Biochemist: The target is a nuclear transport factor 2 family protein from the Terrabacteria group.

Target sequence: MSLLADHVRRFNEGVRTGDFSTMAAAFTEDAEMHFEGVPAGPFLGRDAIEAAYREQPPDDEVEIIGSEERDGVVIARYAWRRDNGRKAGEMRLYPRNRHIRKLVVTFE

Starting minibinder: MREELKEELIRLLKEAREEVREQGPTPLNLKALEVISEAIEYIRESPEDLKTRARKAKEREDEVFSKFVDMRILQKYVRVVRVIERILA

Co-folded model of the target and the binder:
Amino acid sequence: MSLLADHVRRFNEGVRTGDFSTMAAAFTEDAEMHFEGVPAGPFLGRDAIEAAYREQPPDDEVEIIGSEERDGVVIARYAWRRDNGRKAGEMRLYPRNRHIRKLVVTFE
Amino acid sequence: MREELKEELIRLLKEAREEVREQGPTPLNLKALEVISEAIEYIRESPEDLKTRARKAKEREDEVFSKFVDMRILQKYVRVVRVIERILA
């Protein structure tokens, strides 16, 4: 199963339950989460990532409307489920083994 | 052009405020609502030039928005940042 698909599933489960610990566990201990174009983050380390989601839990689920892999980086276009498939931005997922070393989120 | 950017900035701030309001009354969200509302009033009513108003509003807003991970809220805020960058250019 792809690391991208697992990440999205775990993110969406976190939205439904309020518990993002399973999503955070898929990141490496020293992982980084970046948000382009806003002052949020970077959140450095698995524990900082989980703490950020616990403090400010997102309330909308996402779907992937297209993806490709380039030079070991997964580039995915995402949409919010509420917005009927309209592209909201990109996720750039940098794997390390079966974990996420770095995730970059962009916005439109 | 300057008045158009000011009006656009206010419109985008109102959109970000509505998105934050829809997420419910967490302490962080309540602080963000306060800061956005103050920014709108400041941008609208201050005697300072628009660049100064935009810069000061962004400094205050960035302090709060640095803590957010909610991508819907951050999407609204990125549009505010982009208009401010155009004002400051």

Structural biologist: Every structure and binding outcome here is a computational prediction, not a laboratory measurement.

Biochemist: Is the first step, F65S+L74V, bad news for binding?

Structural biologist: Yes, it is predicted to be very bad news. The binder's Leu74, in helix 4, rests against target Phe35, Val38, Ala40 and Phe107, while its Phe65 only grazes target Pro39 and Ala40. The variant has no reliable placement. Valine may be too short for that hydrophobic patch, but either edit could be responsible.

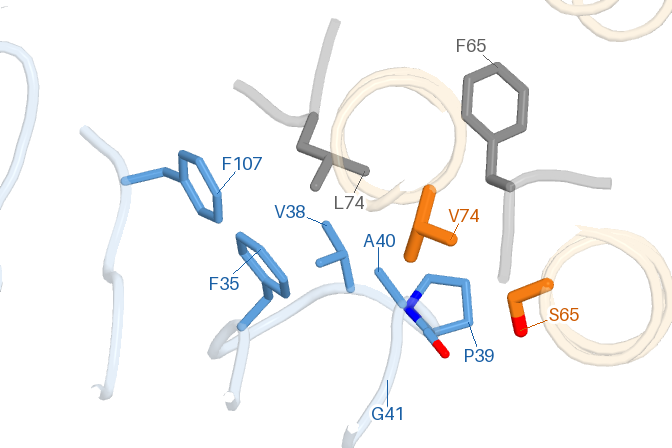
F65S+L74V overlaid on the starting pose near target Phe35, Pro39 and Phe107, with old side chains gray, new ones orange and target residues blue. Here and below, any dashes link polar atoms that lie close in one sampled model; a bond that most other predictions lack is treated as absent in the text.

Biochemist: V69H+R82Y: good idea or bad idea?

Structural biologist: Bad idea; predicted binding drops sharply, and the docking becomes uncertain. Binder Val69, in the loop before helix 4, nestles among target Phe35, Phe43, Ala52 and Gln56, where a larger, polar histidine may fit poorly. The binder also gives up Arg82, which hydrogen-bonds to the backbone of target Phe107.

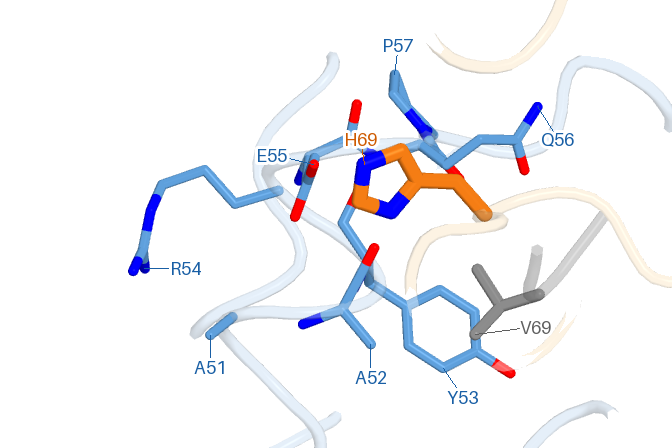
V69H overlaid on the starting pose near target Ala52, Tyr53 and Gln56.

Biochemist: Does R72E+Q75Y make this a better binder?

Structural biologist: No, a far worse one in the predictions, with no dependable pose. Binder Arg72 forms salt bridges with target Asp60 and Asp83, which would probably repel glutamate. Binder Gln75 lies against target Phe107 and hydrogen-bonds to the backbone of Glu108, an arrangement that tyrosine might disrupt.

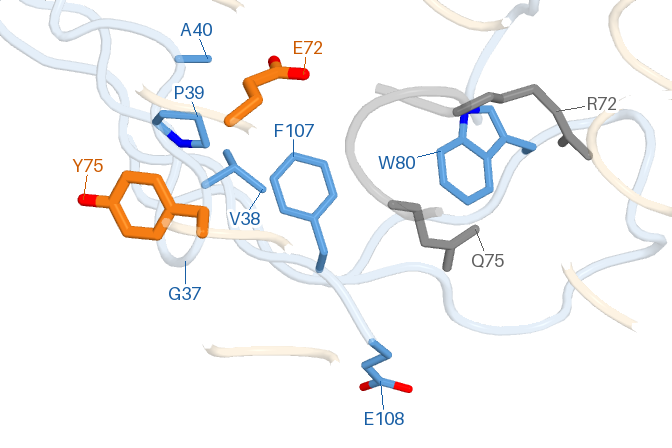
R72E+Q75Y overlaid on the starting pose near target Trp80, Phe107 and Glu108.

Biochemist: Relative to the current lead, still the starting design, is S66L+I73S tighter or looser?

Structural biologist: Much looser, as modelled. Binder Ser66, in helix 3, touches target Pro39, while binder Ile73 has no steady partner on the target. The variant cannot be placed with confidence, and these sparse contacts don't explain why.

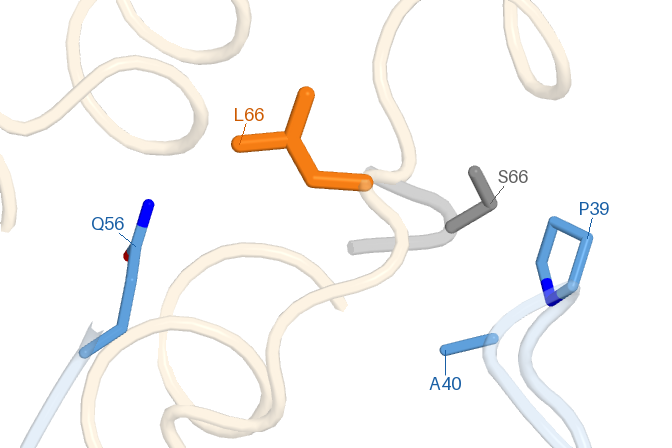
S66L with target Pro39, Ala40 and Gln56.

Biochemist: Would it bind better or worse after D70F+M71Q?

Structural biologist: Far worse, the prediction says, and no clear pose emerges. Binder Met71 sits among target Phe11, Phe35, Tyr78, Trp80 and Phe107, an aromatic pocket that should suit methionine better than polar glutamine. But binder Asp70 changes too, and it touches target Pro58 and makes a backbone hydrogen bond to Gln56.

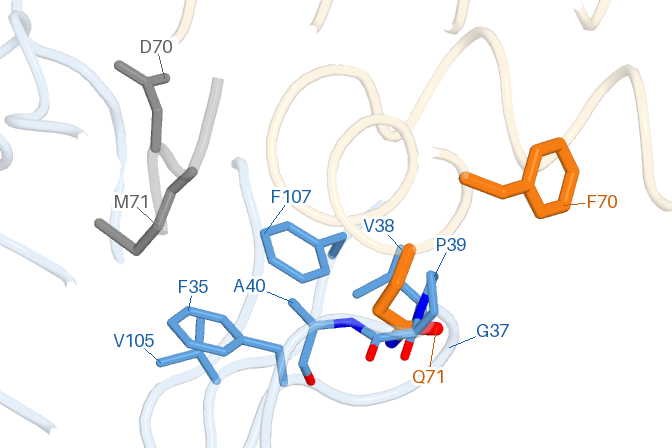
D70F+M71Q overlaid on the starting pose near target Phe35, Val105 and Phe107.

Biochemist: Is E4G+D62R tolerated without loss of affinity?

Structural biologist: Yes, and predicted affinity even improves, so this becomes the current lead. Binder position 4, in helix 1, has no steady target contact either way, and position 62, in helix 3, keeps touching target Pro39. Elsewhere, binder Ser66 trades its Pro39 contact for a backbone-to-backbone hydrogen bond with target Gly41. Target Gln56 gains a hydrogen bond from binder Asn29 and packing from Asp70, while binder Arg79 loses its bond to target Glu108. A small resettling may explain the gain, but neither edit can take sole credit.

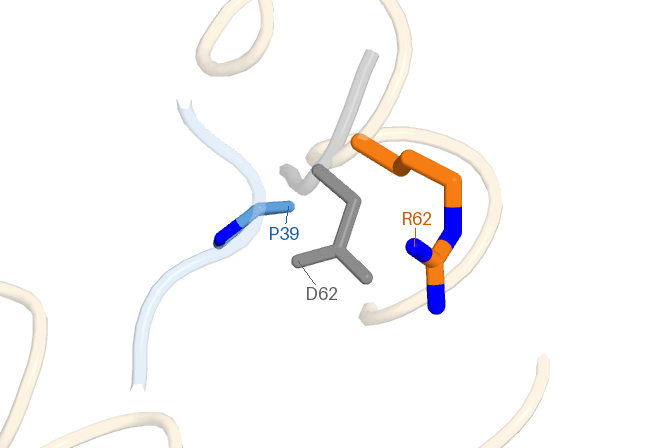
D62R with target Pro39.

Biochemist: Is adding S66K+V78N bad news for binding?

Structural biologist: No, it's good news for predicted binding. Binder Val78, in helix 4, leans on target Gly37, Val38 and Phe107. Asparagine keeps the Phe107 contact, and its amide hydrogen-bonds to the Gly37 backbone, which valine's side chain cannot do. Binder Lys66 retains the bond with target Gly41. Binder Lys67 gains a salt bridge to target Glu55, though the losses include binder Gln23's hydrogen bond to target Asp59 and binder Met71's contact with target Phe35. The new polar links may outweigh these. Both edits join the current lead.

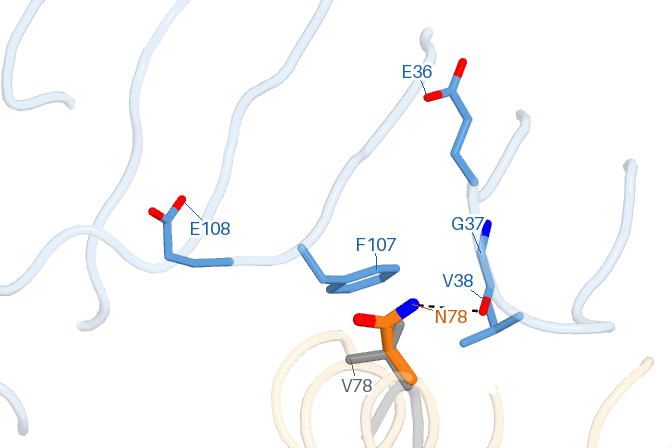
V78N with target Gly37, Val38 and Phe107.

Biochemist: Q23Y+Q75M: good idea or bad?

Structural biologist: Bad; computed binding falls steeply, leaving no trustworthy pose. Binder Gln75 now lies against target Trp80 and Phe107 and hydrogen-bonds to the Ala88 backbone. Methionine lacks the amide for that bond. Binder Gln23, in helix 1, only brushes the target loop from Gln56 to Asp59, though tyrosine could crowd it.

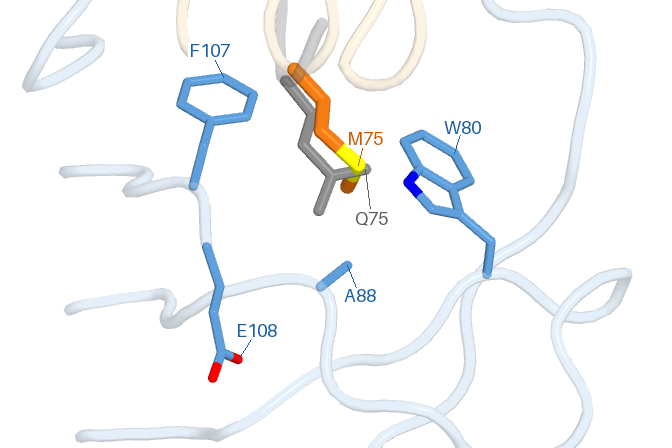
Q75M with target Trp80, Ala88 and Phe107.

Biochemist: Does F65V+K66G make it a better binder?

Structural biologist: No, it is predicted to be about the same, so the current lead stays. Binder Val65 rests on target Pro39, which phenylalanine only skims, and binder Gly66 keeps the Gly41 bond, which needs no side chain. Binder Asp70 gains packing on target Gln56, while binder Arg62, Lys67 and Val69 lose their contacts with target Pro39, Glu55 and Pro58, respectively. Gains and losses seem to cancel.

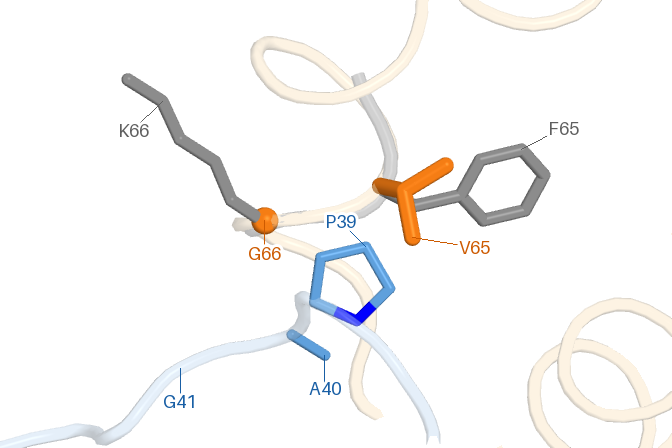
F65V+K66G with target Pro39, Ala40 and Gly41.

Biochemist: Against the current lead, is F65Q+F68Y tighter or looser?

Structural biologist: Far looser in the modelling, with no convincing placement. Binder Phe68, in the loop, lies against target Gln56, and binder Phe65 hardly reaches the target. Both edits add polarity to hydrophobic positions and might disturb the binder's own packing, but the target contacts give no clear explanation.

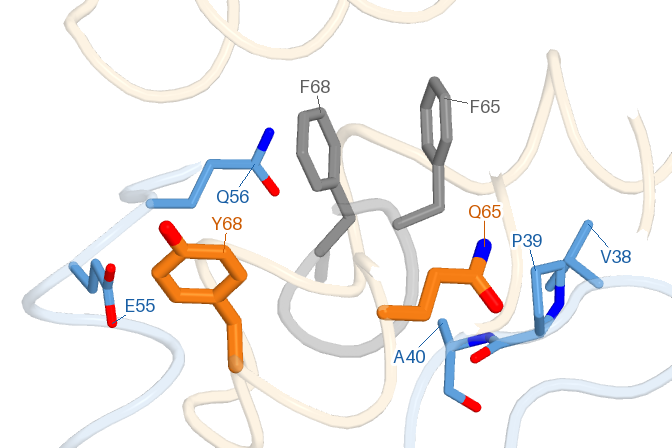
F65Q+F68Y overlaid on the current lead's pose near target Pro39, Ala40 and Gln56.

Biochemist: Would binding be better or worse after K66R+R72D?

Structural biologist: Much worse is the expectation, and the pose is unresolved. K66R conserves charge, whereas R72D puts an acid where the binder's arginine pairs with target Asp60 and Asp83 and rests on Trp80. Both acids tried there accompany large losses, which suggests repulsion, although neither comes alone.

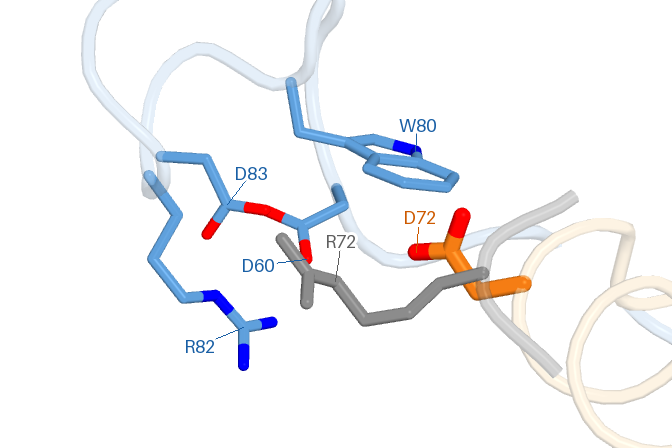
R72D overlaid on the current lead's pose near target Asp60, Trp80, Arg82 and Asp83.

Biochemist: Is Q23Y+D70V tolerated?

Structural biologist: No, much of the predicted affinity is lost, along with any reliable pose. Binder Asp70 sits near target Asp59, so removing its charge might look helpful. But its backbone bonds to target Gln56, and branched valine may distort that turn. Q23Y also appears in an earlier large loss, so it remains a suspect.

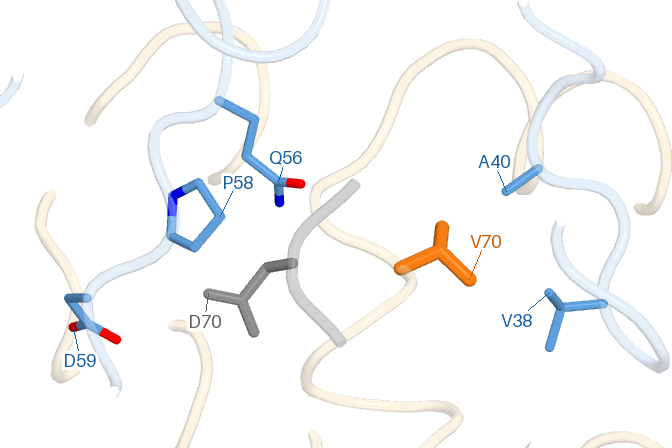
D70V overlaid on the current lead's pose near target Gln56, Pro58 and Asp59.

Biochemist: Is E19R+K66F bad news for the binder?

Structural biologist: Yes, very bad news for computed binding, with the docking left uncertain. Binder Glu19 just reaches the target's Arg82, so arginine there could bring like charges together. Phenylalanine at binder position 66 might hinder the backbone's approach to target Gly41. Both explanations are tentative.

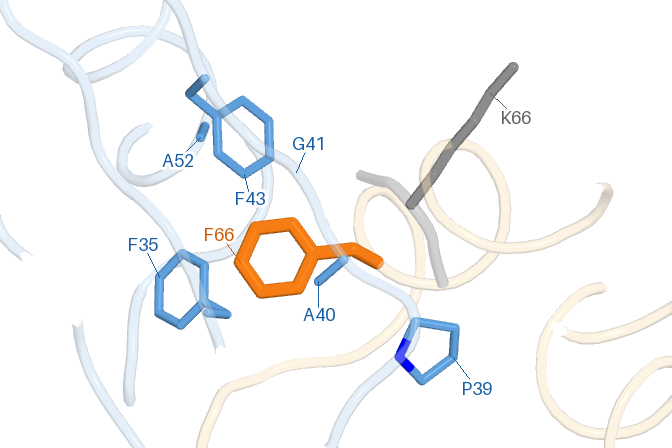
K66F with target Pro39, Gly41 and Phe43.

Biochemist: And K66Y+F68H, good idea or bad?

Structural biologist: Bad; modelled binding drops a long way. Binder Tyr66 keeps the bond with target Gly41, and binder His68 still touches target Gln56. However, binder Val69 and Asp70 both lose their backbone hydrogen bonds to Gln56, and Val69 leaves target Pro58. Binder Met71 regains target Phe35, but that apparently cannot make up for the loop's lost contacts.

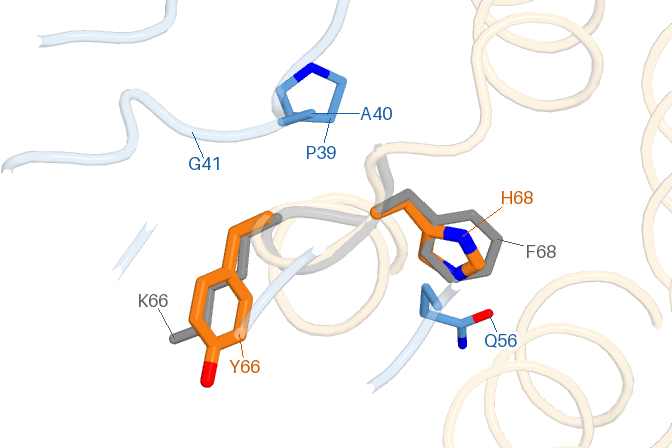
K66Y+F68H with target Pro39, Gly41 and Gln56.

Biochemist: Does F65L+D70R make a better binder?

Structural biologist: No, a far worse one by prediction. Arginine at binder position 70 could in principle pair with target Asp59, but there is no credible pose to support that. Since position 65 accepts valine in an earlier step, I suspect the loss of Asp70 more than the leucine, though this pair doesn't isolate it.

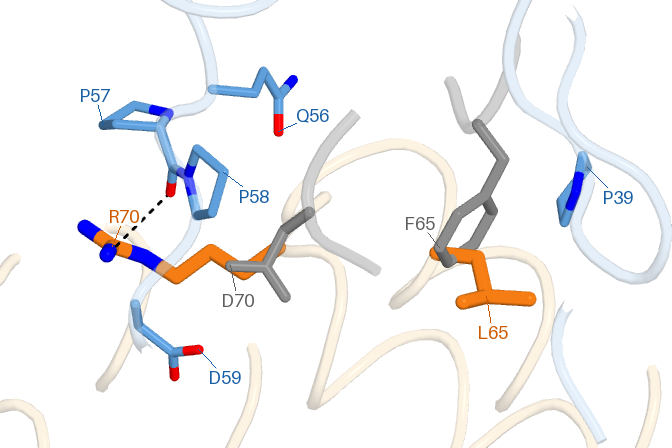
F65L+D70R with target Pro39, Gln56, Pro58 and Asp59.

Biochemist: Is D70H+I73M tighter or looser than the current lead?

Structural biologist: Much looser, as computed. Binder His70 keeps touching target Pro58 and gains hydrogen bonds to Asp59, while binder Met73 has no steady contact where isoleucine grazes target Gln56. Meanwhile, binder Val69 loses its backbone bond to Gln56, binder Lys67 its salt bridge to target Glu55, and binder Met71 its contact with target Met91. Position 70's own bond to Gln56 goes too. The local gain seems to cost the surrounding network.

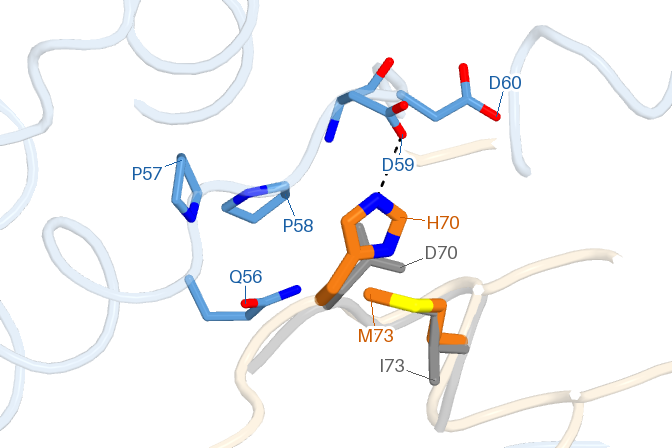
D70H+I73M with target Gln56, Pro58 and Asp59.

Biochemist: Would it bind better or worse after Q23R+F68E?

Structural biologist: Worse, according to the prediction. Binder Arg23 turns a glancing contact into a salt bridge with target Asp59, though it also nears the target's positive Arg82. Binder Glu68 hydrogen-bonds to target Gln56 in place of phenylalanine's packing, and binder Thr26 bonds there too. Yet binder Val69 and Asp70 lose their backbone bonds to Gln56, and Lys67 loses its salt bridge. The new bonds appear to be inadequate substitutes.

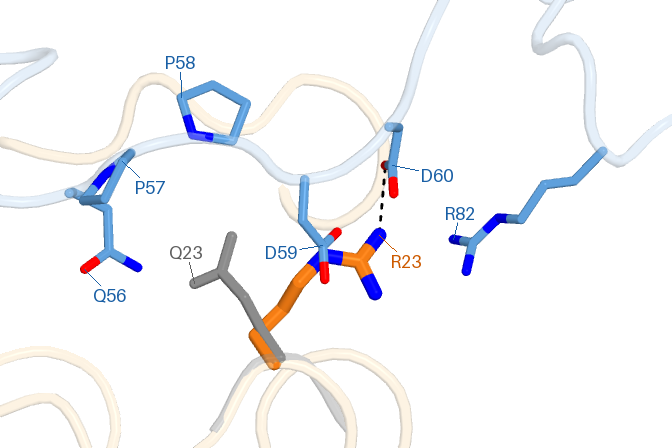
Q23R with target Gln56, Asp59 and Arg82.

Biochemist: Which design comes out best overall?

Structural biologist: The one carrying E4G+D62R+S66K+V78N. It is predicted to bind far better than the start, and its interface is modelled with confidence.

Final sequence: MREGLKEELIRLLKEAREEVREQGPTPLNLKALEVISEAIEYIRESPEDLKTRARKAKEREREVFKKFVDMRILQKYNRVVRVIERILA

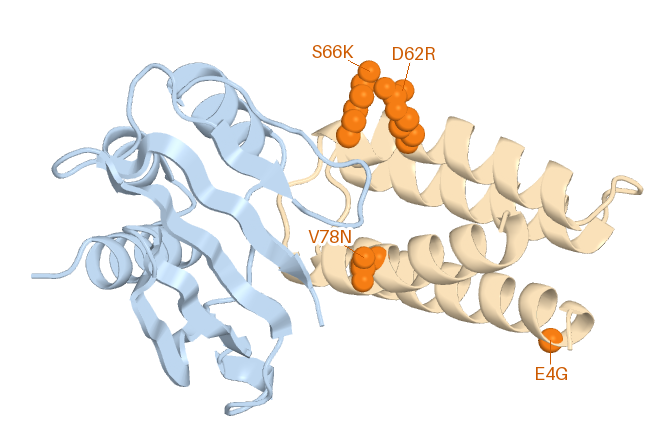
The whole final complex, with the target pale blue, the binder pale orange and side chains that differ from the start as orange spheres.

Biochemist: So what does this target want from a binder?

Structural biologist: The predictions favor a hydrophobic center. Binder Val69 supplies a compact side chain against target Phe35, Phe43 and Tyr53. Binder Met71 reaches a flexible, nonpolar one among target Phe11, Tyr78, Met91, Val105 and Phe107. Binder Leu74 and Tyr77 cover the target patch around Val38 and Pro39.

Around that center, they favor positive charges at binder position 72, facing target Asp60 and Asp83, and at 67, facing Glu55. Amides at binder positions 75 and 78 suit the target backbone at Ala88 and Gly37. The binder's own backbone appears to matter as well, with position 66 bonded to target Gly41, and Val69 and Asp70 to target Gln56.

Because the edits come in pairs, advice on single positions is an inference. Still, the predictions argue against acids at binder position 72, polar or shorter residues in the hydrophobic center, aromatics at 66, and replacing Phe68, Asp70 or Gln75. They also disfavor gaining a side-chain bond at the expense of the loop's backbone bonds to target Gln56.